Target, an acyltransferase from Bacteroidales (possibly a single domain): MMCLLIRIAIFSVWGGVKIDNCVTISHGVKILTSGLDTSDYPNKCICKNREHIQAPVHIGEGVWLCAGSMVMPGVTIAPKIIVAAGSVVTKNLDREGWLYAGIPAKPIKSFLK

Starting antibody Fv: VH: EVQLQQSGAELVKPGASVKLSCKASGYTDDILIIHWVKQRPGQGLEWIGLIILDDGETYYNEKFKTRATLTVDKSSSTAYMQLSSLTSEDSAVYYCARLGVENFIFYLDVWGTGTTVTVSS VL: QIVLTQSPALMAASPGEKVTITCSVSSSDSVFGVHWYQQKSETSPKPWIYGTSNLASGVPIRFSGSGSGTSYSLTISSLEAEDAATYYCQQIGGNPRTFGGGTKLEIK

Here is the predicted structure of the unmutated complex.
């Protein structure tokens, strides 16, 4: 079974992206899997000891990432979640079958009975 | 349907603090997220921050973070904004507004009536 | 932060005329649409158009919204007297949330 991707999306692929079956990714979605380690920022020299955090993203079965949403490194999104257009996902989304919205994305309502 | 009722006008002196209220009424199963917006006379709209009524989590515009405090009384479905160290630049109408979602697009769908704050010496 | 520039700031038009109000966004990288709010004198803003082109509940079909990237517009196909108001755009996606400075529309 294939993922249906409808989009222009920007992927940072260093940390890996796992997308389960039946995921829909609308246009302008950004999925990020890496960034700089800031634990010693600004003391680190940019030209030396520059470290990256690799944090894979997992998008569960049947998730819909609506237009312009963004997923931060290390996020796991549980199945059947809808992420409203323009939302920024900064933490795991664990309420299966819920609508999440906003910056940062928060649970709004369940589509389950 | 959700309605937002805001507290009445405030006249305060410079340097004082004010605490504004925004009471949500009407039935909803949705988790309420309340945004606060400032409008100075004859000027546009400026976003202050938001609070999630369910758990009290807050998110601020950095411009306001040192002087604005958002809180919630979950039992009464009331959001509060306290502004401290008031100056004449804080004279404005302050709105609360709910984050709504329609067609999977979020926007501020329900607005309170606004509270006018006047800071005068 | 993302700056929204509305044009014109002030305009007047006659009933029946077509009116177009624009909203320019300083950067499109994190912005994928705008919302429009209508505000009449001494009242709260009302959602008018959301997600660039969707009419909020109760908005007359003479209103439409369009645009992409850095350029968006609100159009009234045939102006009516009740349309006199200030219209604000709000960008979708950027943080902090920002609004345009408003367009005040008056009836001649």
């Amino acid at each position: 079974m294939m993922c249906l991707l409808i989009r222009i999306a920007i992927f940072s692929v260093w940390g890996g992206v796992k997308i389960d079956n039946c995921v829909t990714i609308s246009h302008g979605v950004k999925i990020l899997t890496s960034g700089l380690d800031t634990s010693d920022y600004p003391n680190k020299c940019i030209c030396k000891n520059r470290e990256h955090i690799q944090a894979p993203v997992h998008i569960g079965e049947g998730v819909w990432l609506c237009a312009g949403s963004m997923v931060m490194p290390g996020v796991t999104i549980a199945p059947k979640i809808i992420v409203a257009a323009g939302s920024v996902v900064t933490k795991n989304l664990d309420r299966e079958g819920w609508l999440y919205a906003g910056i940062p994305a928060k649970p709004i309502k369940s589509f389950l009975k | 349907e959700v309605q937002l009722q805001q507290s009445g006008a405030e006249l305060v002196k410079p340097g004082a603090s004010v605490k504004l209220s925004c009471k949500a009424s009407g039935y909803t199963d949705d988790i309420l997220i309340i945004h606060w917006v400032k409008q100075r006379p004859g000027q546009g709209l400026e976003w202050i921050g938001l609070i999630i009524l369910d758990d009290g989590e807050t998110y601020y515009n950095e411009k306001f973070k040192t002087r604005a405090t958002l809180t919630v009384d979950k039992s009464s479905s009331t959001a509060y904004m306290q502004l401290s160290s008031l100056t004449s630049e804080d004279s404005a109408v302050y709105y609360c507004a709910r984050l709504g979602v329609e067609n999977f697009i979020f926007y501020l769908d329900v607005w309170g009536t606004g509270t006018t704050v006047t800071v005068s010496s | 932060q993302i700056v929204l520039t509305q044009s014109p700031a002030l305009m007047a038009a006659s009933p029946g005329e077509k009116v177009t109000i624009t909203c320019s966004v300083s950067s499109s990288d994190s912005v994928f649409g705008v919302h429009w709010y209508q505000q009449k004198s001494e009242t709260s803003p009302k959602p008018w158009i959301y997600g660039t082109s969707n009419l909020a509940s109760g908005v007359p079909i003479r209103f439409s919204g369009s645009g992409s990237g850095t350029s968006y517009s609100l159009t009234i196909s045939s102006l009516e007297a009740e349309d006199a108001a200030t219209y604000y755009c709000q960008q979708i996606g950027g943080n902090p949330r920002t609004f345009g400075g408003g367009t005040k529309l008056e009836i001649k």

The site spans target strands carrying W98, L99 and K106 to K109, and loops carrying W64 to G68, I82 to G86, K91, R95 and G102 to P104. The antibody's CDR-H3 lies across the hydrophobic and small residues, CDR-H1 and CDR-H2 meet the stretch around K106, and the VL loops reach K30, G68, G86 and I103.

Every structure and outcome here is computed, and none is measured. Numbering runs sequentially along each chain. Antibody residues are marked VH or VL, and unmarked residues belong to the target. Each mutant is built on the running best and compared with it.

Do VH T58A, VH F104L and VL R97H together improve binding to the target?

Result: Yes, binding is predicted to improve, and this mutant becomes the running best. In CDR-H3, VH L104 keeps the phenylalanine's contacts with W64, C66 and I82 and its backbone hydrogen bond to A85, giving up only F111. Leucine is still a natural partner for this hydrophobic patch. In CDR-L3, VL H97 stays against I103, though without the arginine's hydrogen bond in this model. VH 58 has no lasting target contact either way. The contacts do not explain the gain, and no single swap can take the credit.

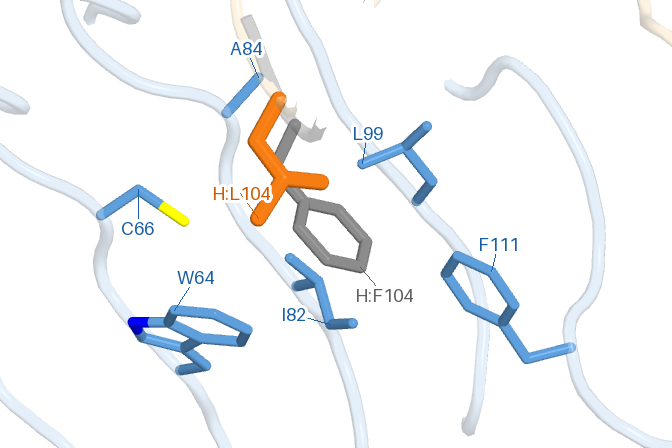
VH F104L beside target W64, C66, I82 and F111, with the old side chain gray, the new one orange and the target's residues blue. These views use one predicted model apiece and draw its polar contacts as dashes; the discussion ignores those that don't recur across predictions.

Would VL F32L hurt how this binder sticks to the target?

Result: No, it is predicted to help, and the swap is carried forward. The CDR-L1 phenylalanine rests on A67, G68 and G86, while leucine touches just the glycines. Glycine has no side chain, so this surface is largely bare backbone. A smaller, flexible hydrophobic group may settle against it more easily than a rigid ring.

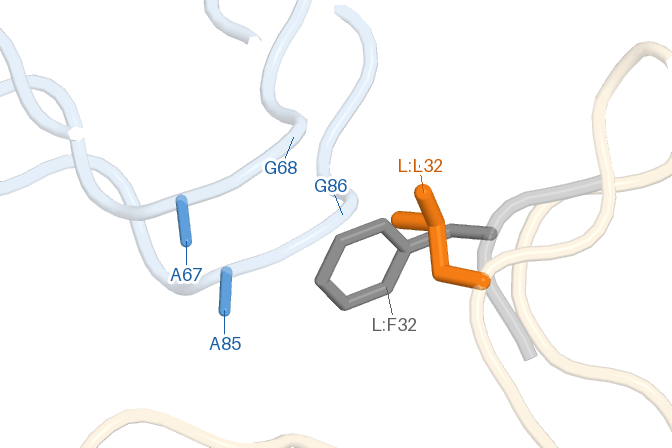
VL F32L beside target A67, G68, A85 and G86.

Is the VL G94Y mutant a gain or a loss for binding?

Result: Seemingly a loss, by prediction, so it is dropped. Glycine at this CDR-L3 position only grazes I103, and the much larger tyrosine does no more. The contacts show no clear cause, though the loop may rely on glycine's backbone freedom.

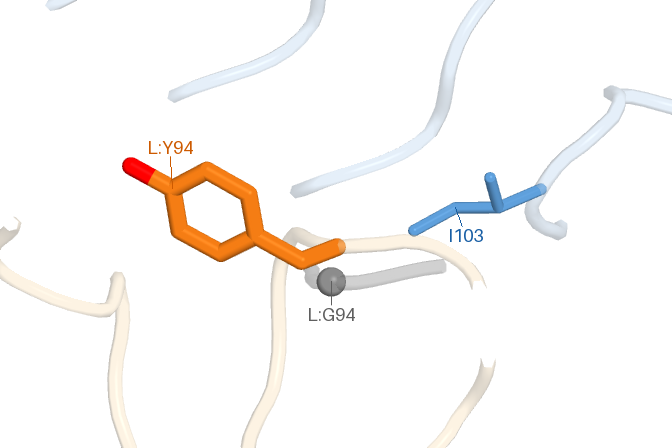
VL G94Y beside target I103.

Do VH E57G and VH F106Y together improve binding?

Result: No, predicted binding gets worse, and neither swap is kept. VH E57 in CDR-H2 forms salt bridges with K91 and K106, which glycine cannot do. In CDR-H3, VH Y106 holds on to G86 and G102 but loses the phenylalanine's contacts with S87, A101 and I103. Either loss could matter, and this mutant alone cannot separate them.

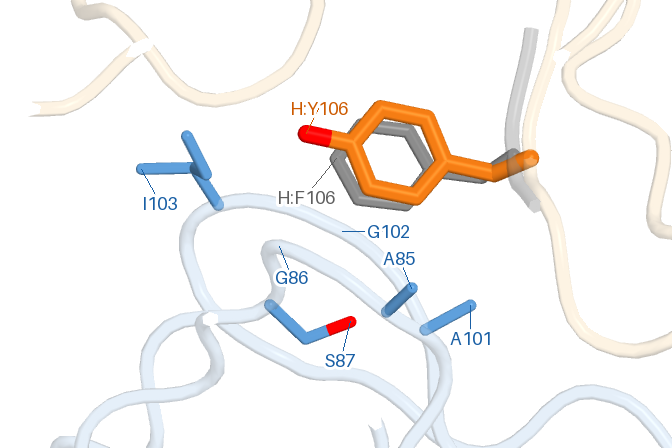
VH F106Y beside target G86, S87, A101, G102 and I103.

Would VH D54Q hurt the binder's hold on the target?

Result: Yes, it is predicted to hurt, so the aspartate stays. This CDR-H2 residue pairs with the positive charge of R95, whereas neutral glutamine finds no lasting partner. VH D30 also leaves I108, and VH Y59 loses its hydrogen bond and packing with K106. The cost may therefore come from a wider shift of the loops as well as from the missing charge.

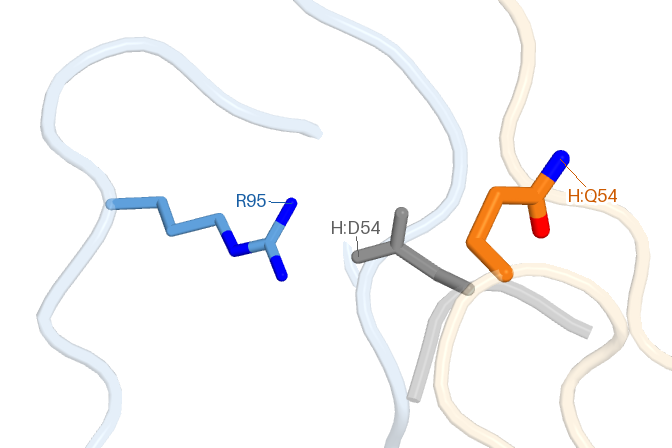
VH D54Q beside target R95.

Is VH L104Y a gain or a loss?

Result: Seemingly neither; the prediction is a wash, and leucine remains. Tyrosine makes the same contacts with W64, C66 and I82 and the same backbone hydrogen bond to A85, although VH I33 slips off I108. The patch appears to accept either an aliphatic or an aromatic side chain, and a bond between backbones needs neither in particular.

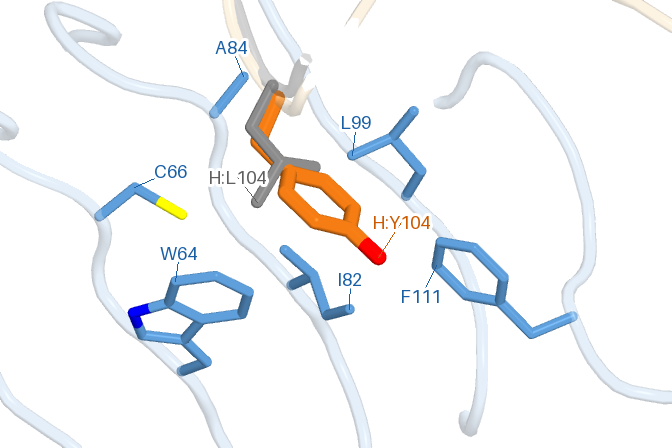
VH L104Y beside target W64, C66 and I82.

Does VH L99P improve binding?

Result: No, predicted binding is far worse, and the swap is discarded. VH L99, at the base of CDR-H3, only brushes A101, G102 and I108, yet with proline the complex cannot be modelled reliably. Proline restricts the backbone and has no amide hydrogen to donate, so it may distort the loop that presents VH L104 and VH F106.

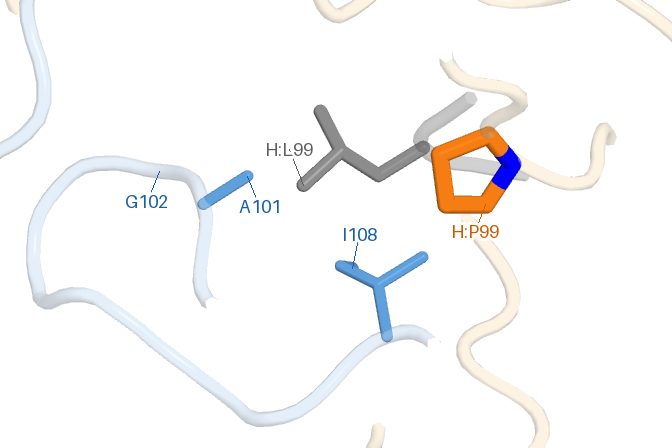
VH L99P beside target A101, G102 and I108.

Would VH E57D weaken the interaction?

Result: No, the prediction shows no real effect, and the running best keeps its glutamate. Aspartate, one carbon shorter, retains the salt bridge to K106 but no longer reaches K91. This suggests that an acid near K106 matters more than the extra reach.

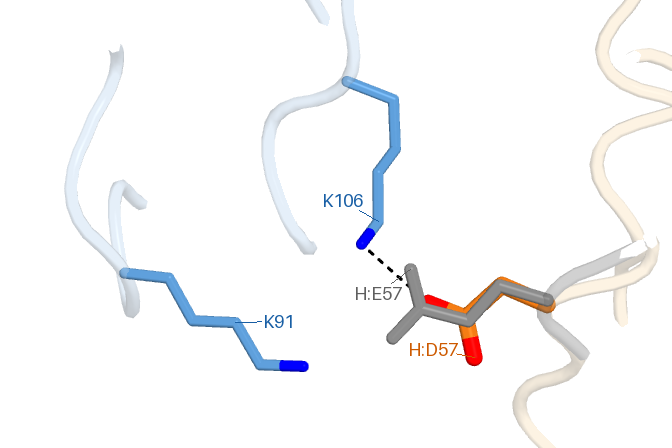
VH E57D beside target K91 and K106.

Are VH I31P and VH I52N, taken together, a gain or a loss?

Result: Seemingly a gain, as computed, and both join the running best. In CDR-H1, VH P31 still lies against W98 and P107 but loses the isoleucine's backbone hydrogen bond with I108. In CDR-H2, VH N52 leaves K106 and only skims P107. VH V101 gains a contact with I108 as VH D30 and VH I33 lose theirs, and the salt bridge from VH D54 to R95 disappears.

These contacts do not readily explain an improvement. Proline may steady its loop, and asparagine may suit the charged surroundings better than isoleucine, but neither swap is tested alone.

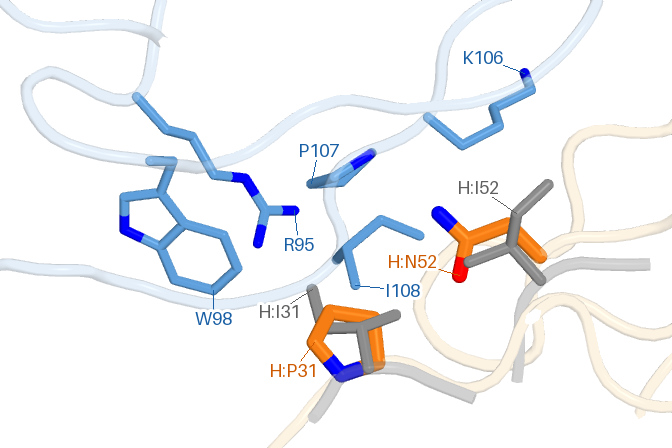
VH I31P and VH I52N beside target R95, W98, K106, P107 and I108.

Do VH L50P, VL L32I and VL G93A together improve binding?

Result: No, the predicted outcome is far worse, and all are dropped. Beforehand, VH L50 lightly touches I103, P104 and K106, VL L32 rests on G68 and G86, and VL G93 grazes G86 and I103. The mutant has no dependable placement on the target, so its contacts cannot be read. Proline might disturb the strand leading into CDR-H2, or the VL swaps might crowd the surface near G86.

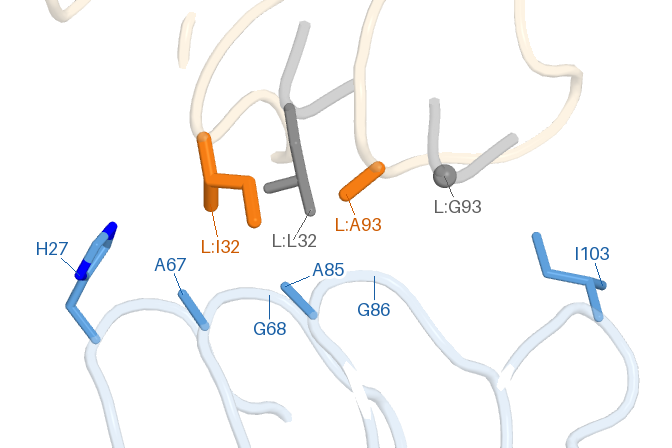
VL L32I and VL G93A beside target G68, G86 and I103.

Would VH I33L, VH L50K and VH V101P together hurt binding?

Result: Yes, they are predicted to hurt badly, and none is kept. In the running best, VH I33 leans on K106, VH L50 sits at the edge of that lysine, and VH V101 meets L99 and I108. The mutant gives no trustworthy bound structure. A new positive charge near K106 and a proline within CDR-H3 are both plausible causes, but the blame cannot be assigned.

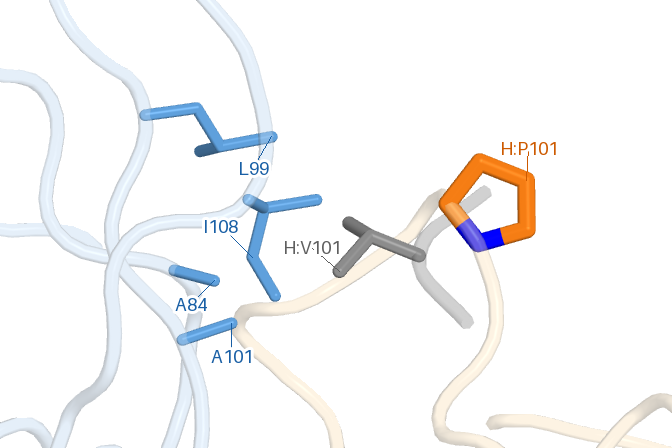
VH V101P, with the mutant laid onto the earlier design's pose, beside target L99, A101 and I108.

Is VH F106Y on its own a gain or a loss?

Result: Seemingly neither, with predicted binding about level, so phenylalanine stays. Tyrosine keeps G86, A101 and G102, loses I103 and adds a hydrogen bond to the G86 backbone. VL L32 also picks up A67 and A85. These changes appear to cancel out. That points to VH E57G as the likelier cause of the earlier paired loss, although the running best has changed since then.

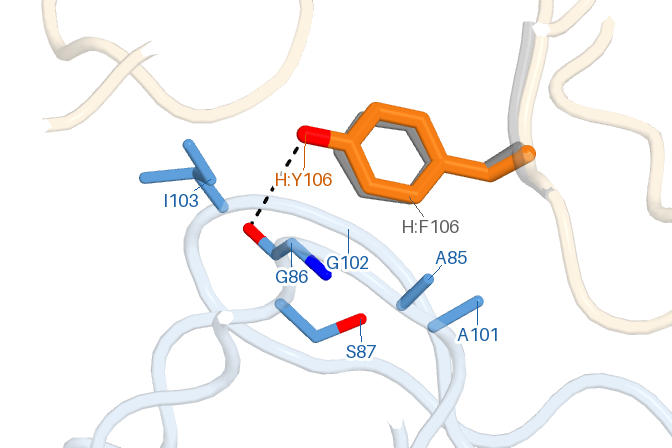
VH F106Y beside target G86, A101, G102 and I103.

Do VH I33D, VH F106L and VL H97M together improve binding?

Result: No, predicted binding falls sharply, and the mutant is set aside. It cannot be placed on the target with confidence. The swaps remove the hydrophobic contact of VH I33 with K106, the ring covering G86 and A101 to I103, and the histidine that by now hydrogen-bonds to the I103 backbone. Any of these could contribute, and an acid placed near K106 is evidently not enough to rescue the combination.

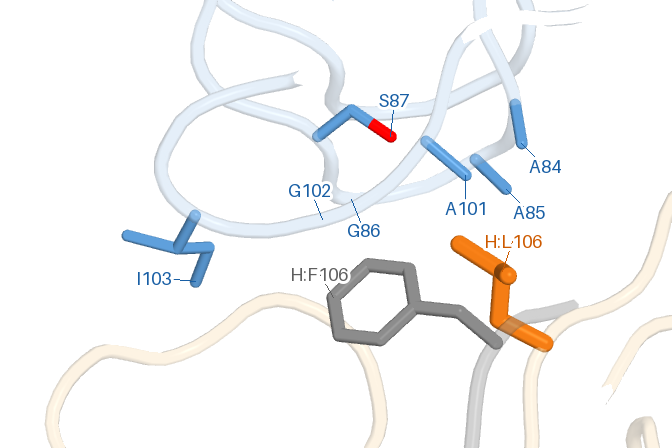
VH F106L beside target G86, A101, G102 and I103.

Would VL L32H hurt how the binder sticks?

Result: Yes, the predicted loss is large, and leucine is retained. Histidine touches G68 and hydrogen-bonds to its backbone, but it loses G86, while VL N95 comes away from I103. The new bond apparently cannot make up for the lost nonpolar contact. Since leucine also outperforms phenylalanine here, a ring may simply fit this spot less well.

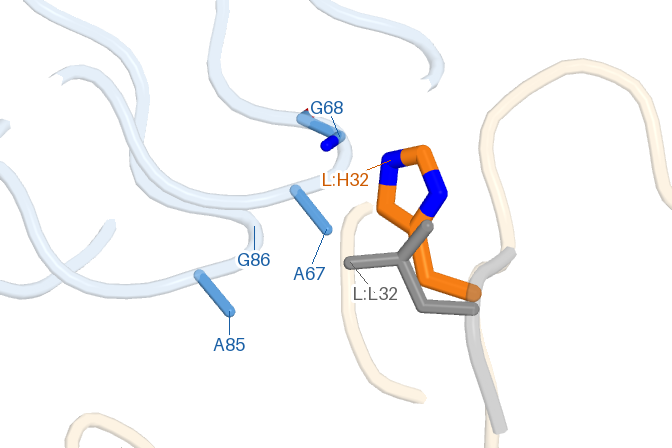
VL L32H beside target G68 and G86.

Is the mutant with VH N52D, VH F106P and VL L32F a gain or a loss?

Result: Seemingly a loss in the prediction, so the running best stands. VH D52 and the neighbouring VH D55 both gain salt bridges to K106. However, VH P106 shifts to A84, A85 and A101, leaving G86, G102 and I103. VL F32 keeps G68 but trades G86 for H27, and VL N95 loses I103. The extra charge pairing may be outweighed by uncovering G86 and I103. Of these swaps, only phenylalanine at VL 32 has separately fared worse.

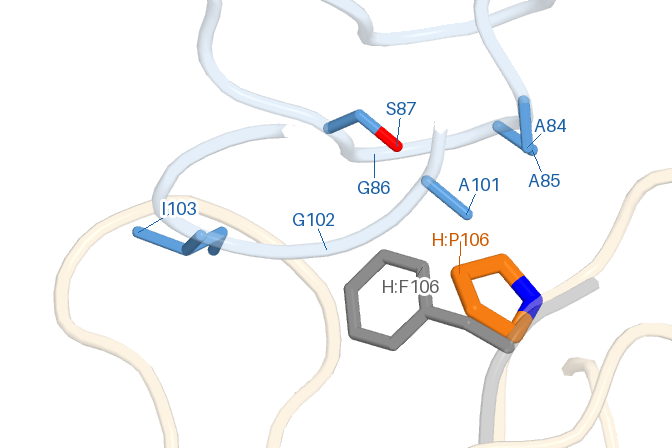
VH F106P beside target A84, A85, G86, A101, G102 and I103.

Do VH D54E, VH L99F and VL G93P together improve binding?

Result: No, binding is predicted to be much worse, and none is carried forward. VH D54 has no lasting contact at this stage, VH L99 skims A101, G102 and I108, and VL G93 skims G86 and I103. No reliable complex emerges for the mutant. A bulky ring at the base of CDR-H3 or a proline in CDR-L3 could reshape those loops, but the cause is unresolved.

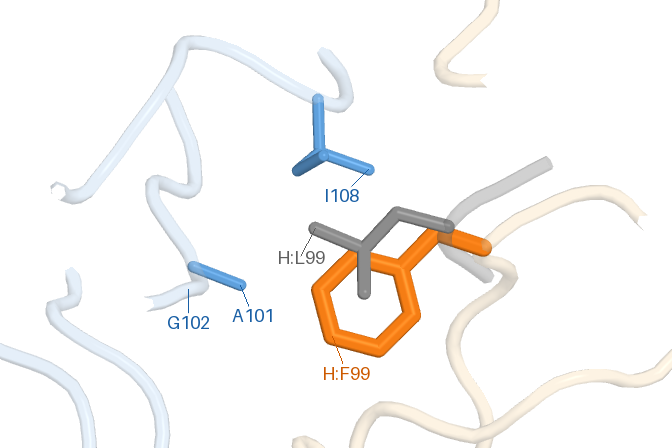
VH L99F beside target A101, G102 and I108.

The best design overall carries VH I31P, VH I52N, VH T58A, VH F104L, VL F32L and VL R97H. It is predicted to bind far better than the start, and its interface is modelled with confidence.

Final design: VH: EVQLQQSGAELVKPGASVKLSCKASGYTDDPLIIHWVKQRPGQGLEWIGLINLDDGEAYYNEKFKTRATLTVDKSSSTAYMQLSSLTSEDSAVYYCARLGVENLIFYLDVWGTGTTVTVSS VL: QIVLTQSPALMAASPGEKVTITCSVSSSDSVLGVHWYQQKSETSPKPWIYGTSNLASGVPIRFSGSGSGTSYSLTISSLEAEDAATYYCQQIGGNPHTFGGGTKLEIK

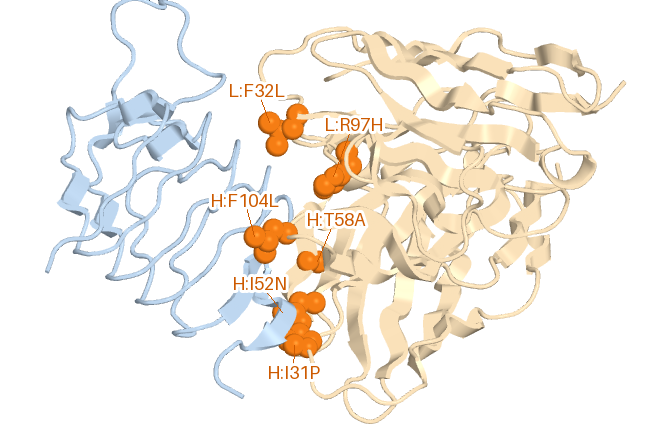
The whole final complex, with the target pale blue, the binder pale orange and the side chains that differ from the start shown as orange spheres.

What does this target want from a binder?

The predictions favor a hydrophobic centre supplied by CDR-H3. Leucine or tyrosine at VH 104 covers W64, C66 and I82 while its backbone bonds to A85. Phenylalanine or tyrosine at VH 106 covers G86, A101 and G102, and VH V101 meets L99 and I108. Alongside these, leucine is the favored residue at VL 32, against G68 and G86, and VL N95 and VL H97 hold I103.

Around that centre, the predictions favor an acid of either length at VH 57 facing K106, with VH I33 against the same lysine and VH Y59 on P104. VH P31 rests on W98 and P107, though its benefit is seen only together with VH N52.

They disfavor histidine or phenylalanine at VL 32, tyrosine at VL 94, glutamine at VH 54 and proline at VH 99. Changes at VH 33, VH 50 and VL 93 fare badly too, but are tried only in combinations. Lightly touching residues can still matter, and an added hydrogen bond or salt bridge brings no predicted gain in the mutants that give up contact with G86 or I103.